Side-chain edits at the interface of a nanobody and a bacterial NTF2 family protein

The starting design is a nanobody (VHH) modelled against a bacterial protein of the nuclear transport factor 2 family.

Target sequence: MNRLIAALFALLATTAAAQDTDAEGELRQLLDEFMAGASANDAEMHDRFWSEDLVYTSSSGKRFGKAEIMQGLAEAPAEPEQAGPTYSARAVETRVFGDTAVITFTLVASTDGDEETRYFNTGVFRLDSDQWRAVAWQATKAVD

Starting binder: EVQLVESGGGLVQAGGSLRLSCVASGIFSGLDNMAWYRQPPGNERDWVATILDDTIYYADSVKGRFTVSRDNAKNTLYLQMNSLEPEDTATYYCWDNEWFIWGQGTLVTVSS

Computed backbone of the complex, before any changes:
């Protein structure tokens, strides 16, 4: 009895660790693709990234959903040579809980290297039909 | 409801200057993440400049000629445009990246 319980726990722990590593890799790639799309005002990437039931809370305390984001982006340039500052993610940490994940990272905005604006971001993701989508988002101006 | 209204456009000769204003009205929480775009006739909107908090980013085509500033007491974002060239002819829009809204635009025409 005790040996079977121990073996079962070891198998579950091994399976959970492998699943977390695979999902973490997918979410890191998705975040990198989103940062590139945000830097290019890529409406299709925004549509892929956000869940239809998204709750977005901006650094200025505004609250809205995916519909507002997509409506604003409808007038943005589709293939700009320069869409704005470049956005990237640093210090990315991912925690996976089955079909839910939490990503924290520092969003960095810059042009030509040296001028940076930083925001601490927290995103909650849900796995829907084998696709991760953000369901909750919070951005806050970073302070050192 | 938040609205953005641009003004200050007009006709100017090459080498001239204009100052554009973008006034925010309604329930508004500040001018911390704003941008200027422009749409030349028959083209898509092009990025001009972005203010993120206290840092201002400029497109390569306008660096050194255009300056962004703001007056939070008036809920107004400014674009000072100097050394204007015919390729600066466009409808200029302000954008709030926190509300995801555009203004209605103001036309700038630079004649040679």
């Amino acid at each position: 009895m005790n040996r079977l319980i121990a073996a079962l726990f070891a198998l579950l722990a091994t399976t959970a660790a492998a699943q977390d590593t695979d999902a973490e890799g997918e979410l890191r790639q998705l975040l990198d693709e989103f940062m590139a799309g945000a830097s290019a005002n890529d409406a299709e990437m925004h549509d892929r990234f956000w869940s239809e039931d998204l709750v977005y809370t901006s650094s200025s305390g505004k609250r809205f959903g995916k519909a507002e984001i997509m409506q604003g982006l409808a007038e943005a340039p589709a293939e700009p040579e320069q869409a704005g500052p470049t956005y990237s993610a640093r210090a990315v940490e991912t925690r996976v809980f089955g079909d839910t994940a939490v990503i924290t990272f520092t969003l960095v905005a810059s042009t030509d290297g040296d001028e940076e604006t930083r925001y601490f971001n927290t995103g909650v993701f849900r796995l829907d039909s084998d696709q991760w989508r953000a369901v909750a988002w919070q951005a806050t101006k970073a302070v050192d | 409801e938040v609205q953005l209204v641009e003004s200050g456009g007009g006709l100017v000769q090459a080498g001239g200057s204009l100052r554009l204003s973008c006034v925010a009205s309604g329930i508004f929480s500040g001018l911390d993440n704003m941008a200027w775009y422009r749409q030349p006739p028959g083209n898509e909107r092009d990025w001009v400049a972005t203010i993120l908090d206290d840092t201002i980013y400029y497109a390569d085509s306008v660096k050194g000629r255009f300056t962004v500033s703001r007056d939070n007491a008036k809920n107004t974002l400014y674009l000072q445009m100097n050394s204007l060239e015919p390729e600066d002819t466009a409808t200029y829009y302000c954008w709030d990246n926190e509300w995801f809204i555009w203004g209605q635009g103001t036309l700038v025409t630079v004649s040679s």

Numbering is sequential along each chain, not by an antibody scheme. All structures and outcomes here are computed, not measured.

The binder's CDR2 lies against target P85, A109 to T111 and K141. Its CDR3 spans target S58 to F64 and reaches the helix carrying I69, while framework W47 rests on the target loop from Q82 to P85. Edits are always to the binder, and each variant is compared with the baseline, the best design so far.

Does the D53I/F100V variant outperform the baseline at binding?

Prediction: No, it underperforms badly. Binder D53 forms a salt bridge with target K141, and F100 lies against target F64 and I69. Removing the charge and shrinking the ring could each be costly, but the variant has no reliable pose and the effects cannot be separated.

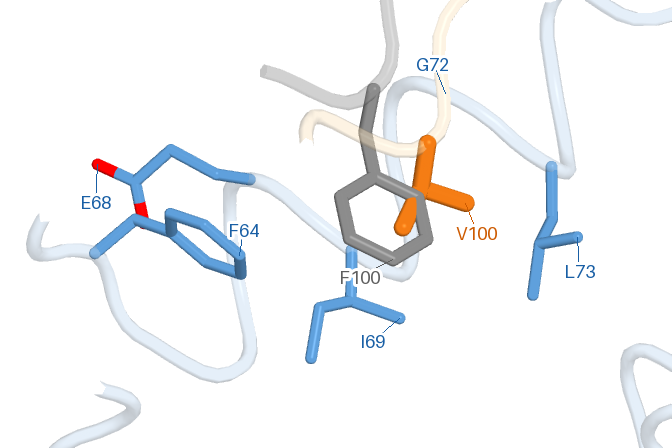
F100V near target F64 and I69, with the old side chain gray, the new one orange and target residues blue. Only one of the repeated predictions is pictured each time, with dashes for its possible hydrogen bonds; some don't hold up in repeat predictions, and the text doesn't count them.

Is binding to the target diminished in the T50S variant?

Prediction: No, it is essentially undiminished. Serine touches target P85 just as threonine does, so the methyl group in this CDR2 position seems dispensable. The baseline stays.

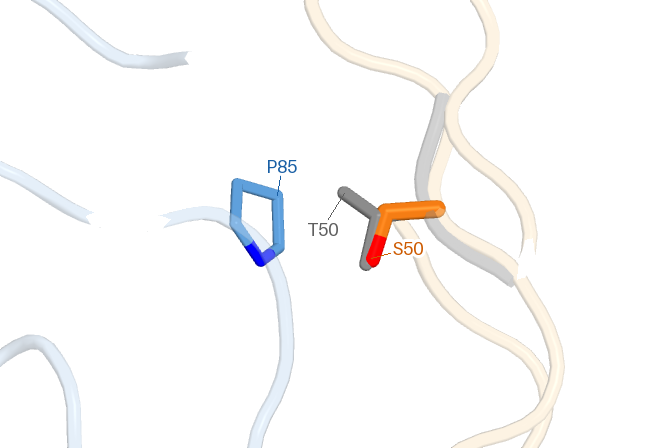
T50S beside target P85.

How would you characterise the impact of D53S/Y57M/F100S on the bound state?

Prediction: It is greatly destabilised, and the model cannot place the binder with confidence. The edits remove the charge facing target K141 and the rings against target P85 and I69. Any of these losses could be responsible.

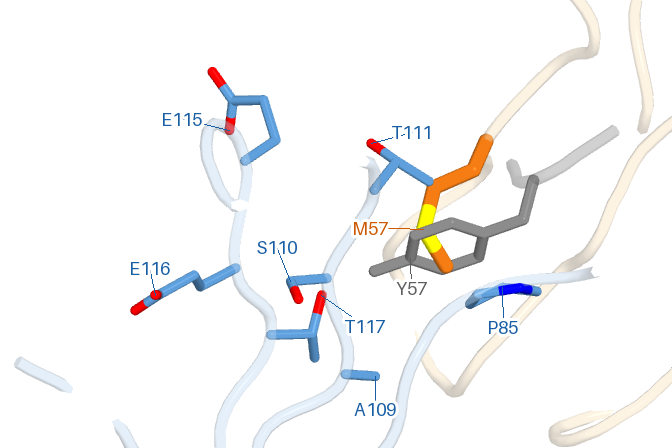
Y57M among target P85, A109, S110 and T111.

Does Y57H strengthen binding?

Prediction: No, binding stays about the same, so the baseline stands. Tyrosine hydrogen-bonds to target A109, E115 and T117. Histidine bonds to target T111 instead and still lies against P85, S110 and T111. A flat ring may matter more here than particular hydrogen bonds.

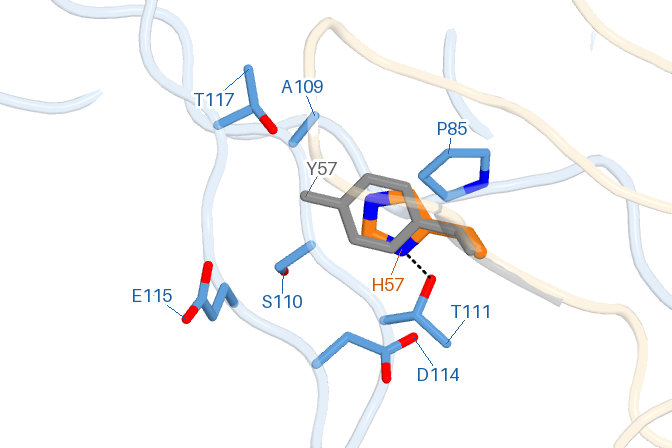
Y57H near target P85, S110 and T111.

Is Y58W a neutral change as far as binding goes?

Prediction: Yes, neutral, and it is not kept. Either ring at this CDR2 position only grazes target Q82, so extra bulk presumably has little surface to cover.

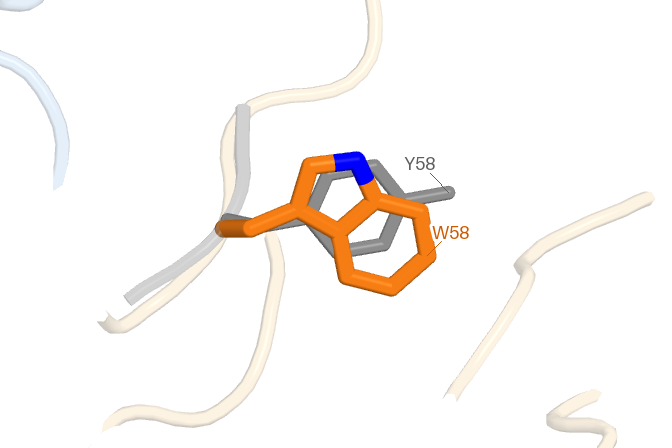
Y58W, with no target residue near enough to draw.

Does the Y57F/W99L variant outperform the baseline?

Prediction: Yes, and it becomes the baseline. F57 gives up tyrosine's hydrogen bonds but stays against target P85 and A109 to T111. In CDR3, W99 leans on target K62, whereas L99 reaches target F64, E68 and I69, a largely nonpolar patch that plausibly suits leucine. The pose also shifts, and binder N97 gains a hydrogen bond to target Y87. Neither edit can take sole credit.

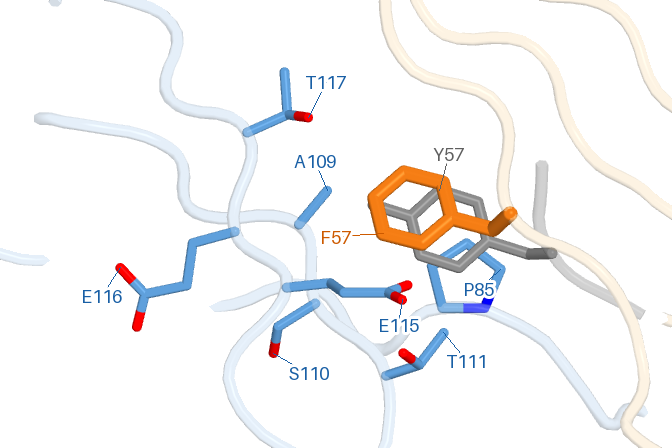
Y57F among target P85, A109, T111 and E115.

Is binding diminished in the G30V variant?

Prediction: Yes, diminished, and the edit is dropped. In CDR1, glycine brushes target S60 and K62, and valine only K62. The pose moves, parting binder L99 from target F64 and binder F100 from target H46. The cost may lie in those distant losses.

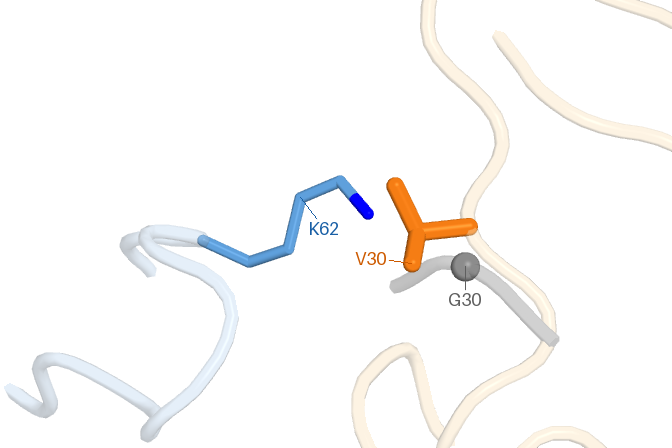
G30V near target K62, with the old binder laid onto the new pose.

What impact does F100Q have on the bound state?

Prediction: It is destabilised, so F100 stays. In this baseline the ring nestles against target H46, I69 and L73, while glutamine merely skims target E68 and I69. A flexible polar chain probably covers this hydrophobic surface poorly.

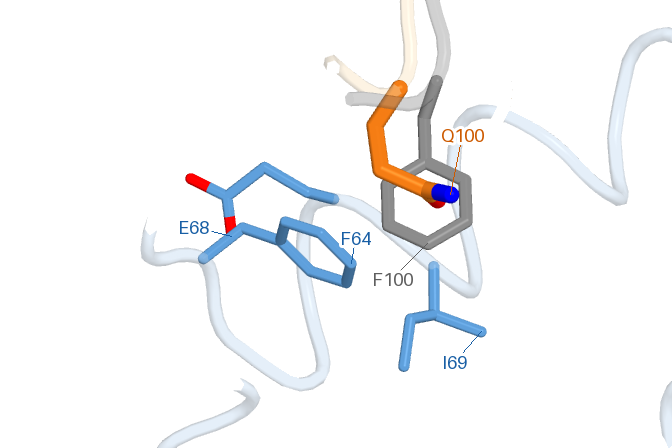
F100Q near target F64, E68 and I69, with the old binder laid onto the new pose.

Does F57Y/I101L strengthen binding?

Prediction: No, binding stays about the same, and neither edit is kept. The restored hydroxyl brings back hydrogen bonds to target A109, E115 and T117, while CDR3 position 101 hardly meets the target with either residue. Those bonds appear to add little, perhaps because they replace bonds to water.

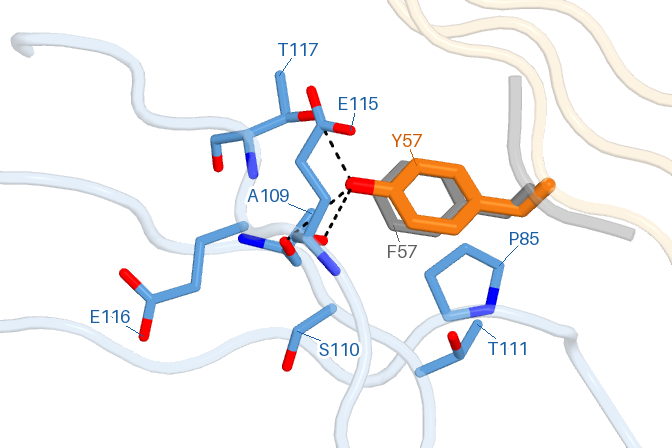
F57Y near target A109, E115 and T117.

Is G30V/A59P/F100Y a neutral change?

Prediction: No, it is beneficial, and all three edits enter the baseline. Y100 keeps phenylalanine's contacts with target H46, I69 and L73 and adds G72. V30 now makes a backbone hydrogen bond to target K62, and P59 in CDR2 grazes target Q82, where alanine has no steady contact. Binder N33 also gains a hydrogen bond to target S59. The gain belongs to the set; since G30V alone is unfavourable, its effect may depend on its companions.

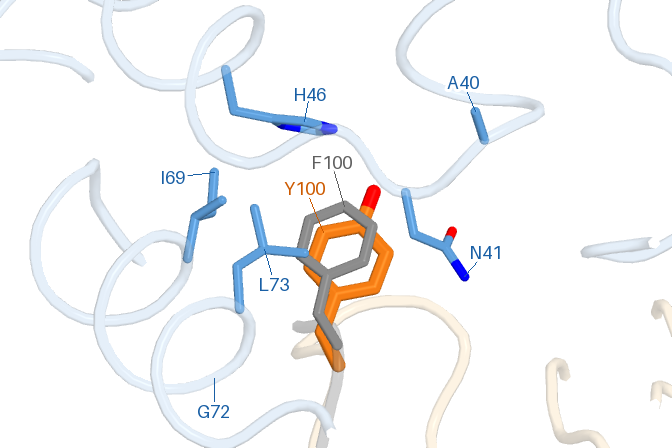
F100Y among target H46, I69, G72 and L73.

Does the V30N/N33H/N97T variant outperform the baseline?

Prediction: No, they perform alike, and the baseline stays. N30 bonds to the backbone of target S60, replacing valine's link to K62. H33 keeps the bond to target S59 and adds contact with S60 and Y119, but T97 loses the bond to target Y87. Gains in CDR1 may offset the loss in CDR3.

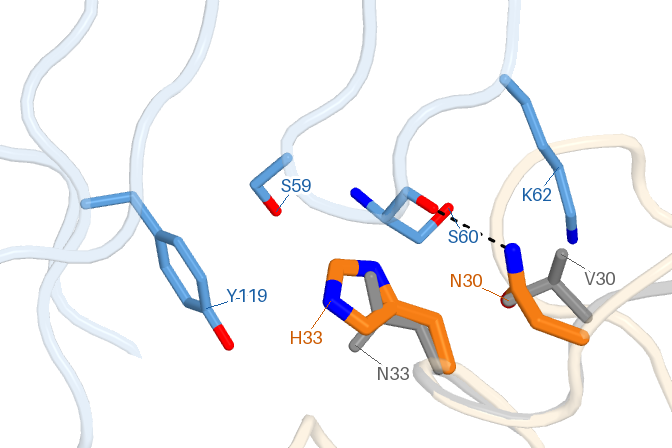
N33H and V30N near target S59, S60, K62 and Y119.

Is binding diminished in the D32N variant?

Prediction: No, it is enhanced, and N32 joins the baseline. Both CDR1 side chains rest on target S60, so the contacts do not explain the gain. One possibility is that a neutral amide costs less to shield from water than a charged carboxylate.

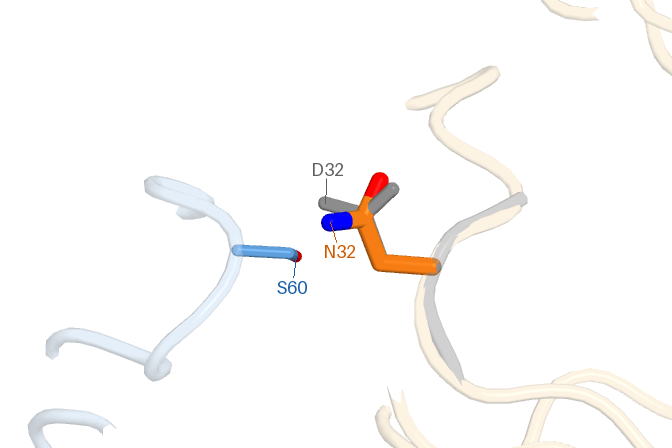
D32N beside target S60.

How does V30Y affect the bound state?

Prediction: It is destabilised, so V30 stays. The backbone hydrogen bond to target K62 survives, but binder F28, L52 and Y100 lose touch with target K62, Y87 and G72 respectively. The large ring may disturb the wider fit, although other contacts form and the cause is uncertain.

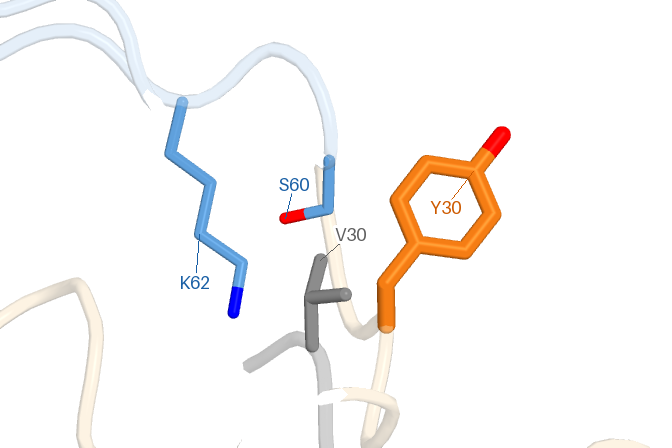
V30Y near target S60 and K62.

Does D96T strengthen binding?

Prediction: No, binding gets weaker, and D96 is retained. This CDR3 aspartate forms a salt bridge with target K62, whereas threonine makes no lasting contact. Losing that charge pair is the likely cause.

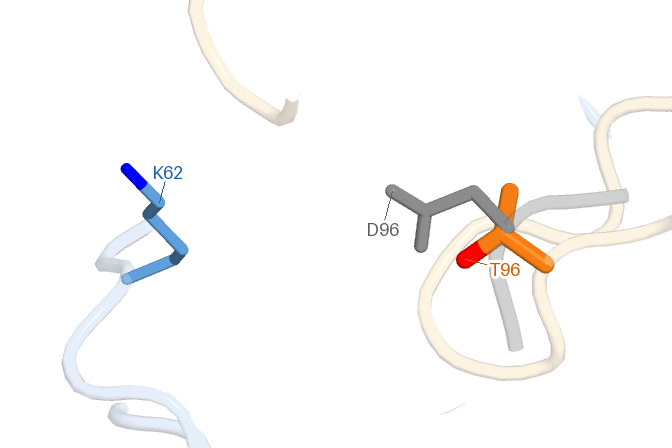
D96T near target K62.

Is L99R a neutral change?

Prediction: Yes, neutral, and L99 remains. Arginine keeps leucine's contact with target F64 and also lies along target K62, bringing like charges close. Added packing may balance the repulsion.

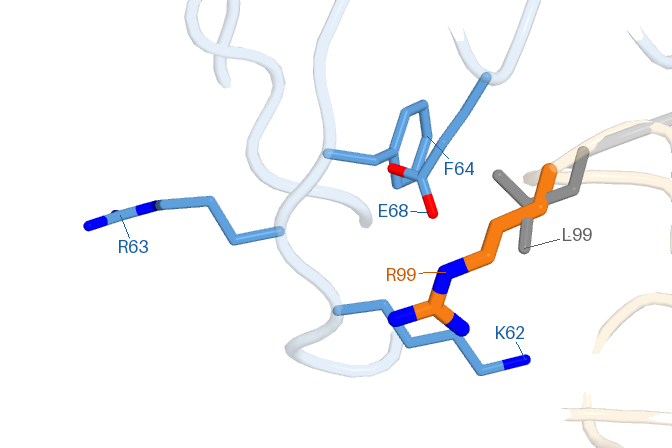
L99R near target K62 and F64.

The best design overall carries G30V/D32N/Y57F/A59P/W99L/F100Y. It is predicted to bind far better than the start, with a confidently modelled interface.

Final binder: EVQLVESGGGLVQAGGSLRLSCVASGIFSVLNNMAWYRQPPGNERDWVATILDDTIFYPDSVKGRFTVSRDNAKNTLYLQMNSLEPEDTATYYCWDNELYIWGQGTLVTVSS

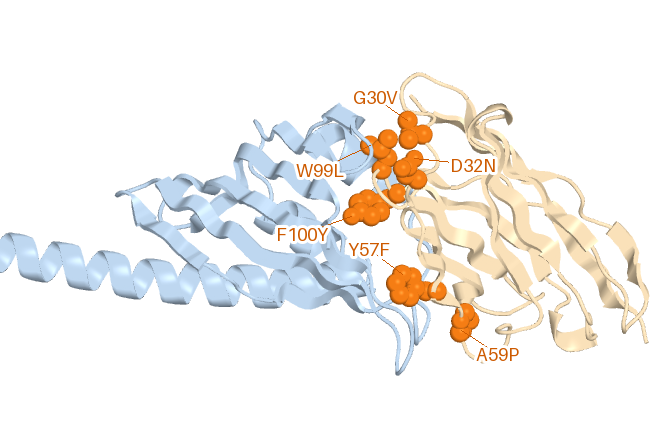
The final complex, with the target pale blue, the binder pale orange and side chains that differ from the start as orange spheres.

For this target, the predictions favor an aromatic ring at binder position 100, against target H46, I69 and L73, and an acid at binder 96 to pair with target K62, which binder E98 also engages. Binder 57 covers target P85 and A109 to T111, where phenylalanine, tyrosine and histidine all appear workable. Binder 99 reaches target F64 with leucine or arginine, and binder 32 does better with asparagine than aspartate beside target S60. Binder W47 on the target's Q82 to P85 loop and the acids D53 and D54 near target K141 also support the final interface, though none is tested alone.

The predictions argue against glutamine at binder 100, threonine at 96, tyrosine at 30, and valine at 30 without its accompanying edits. They most strongly disfavor removing the charge at 53 together with the ring at 100. The edits tried at binder 50, 58 and 101 offer no evident gain.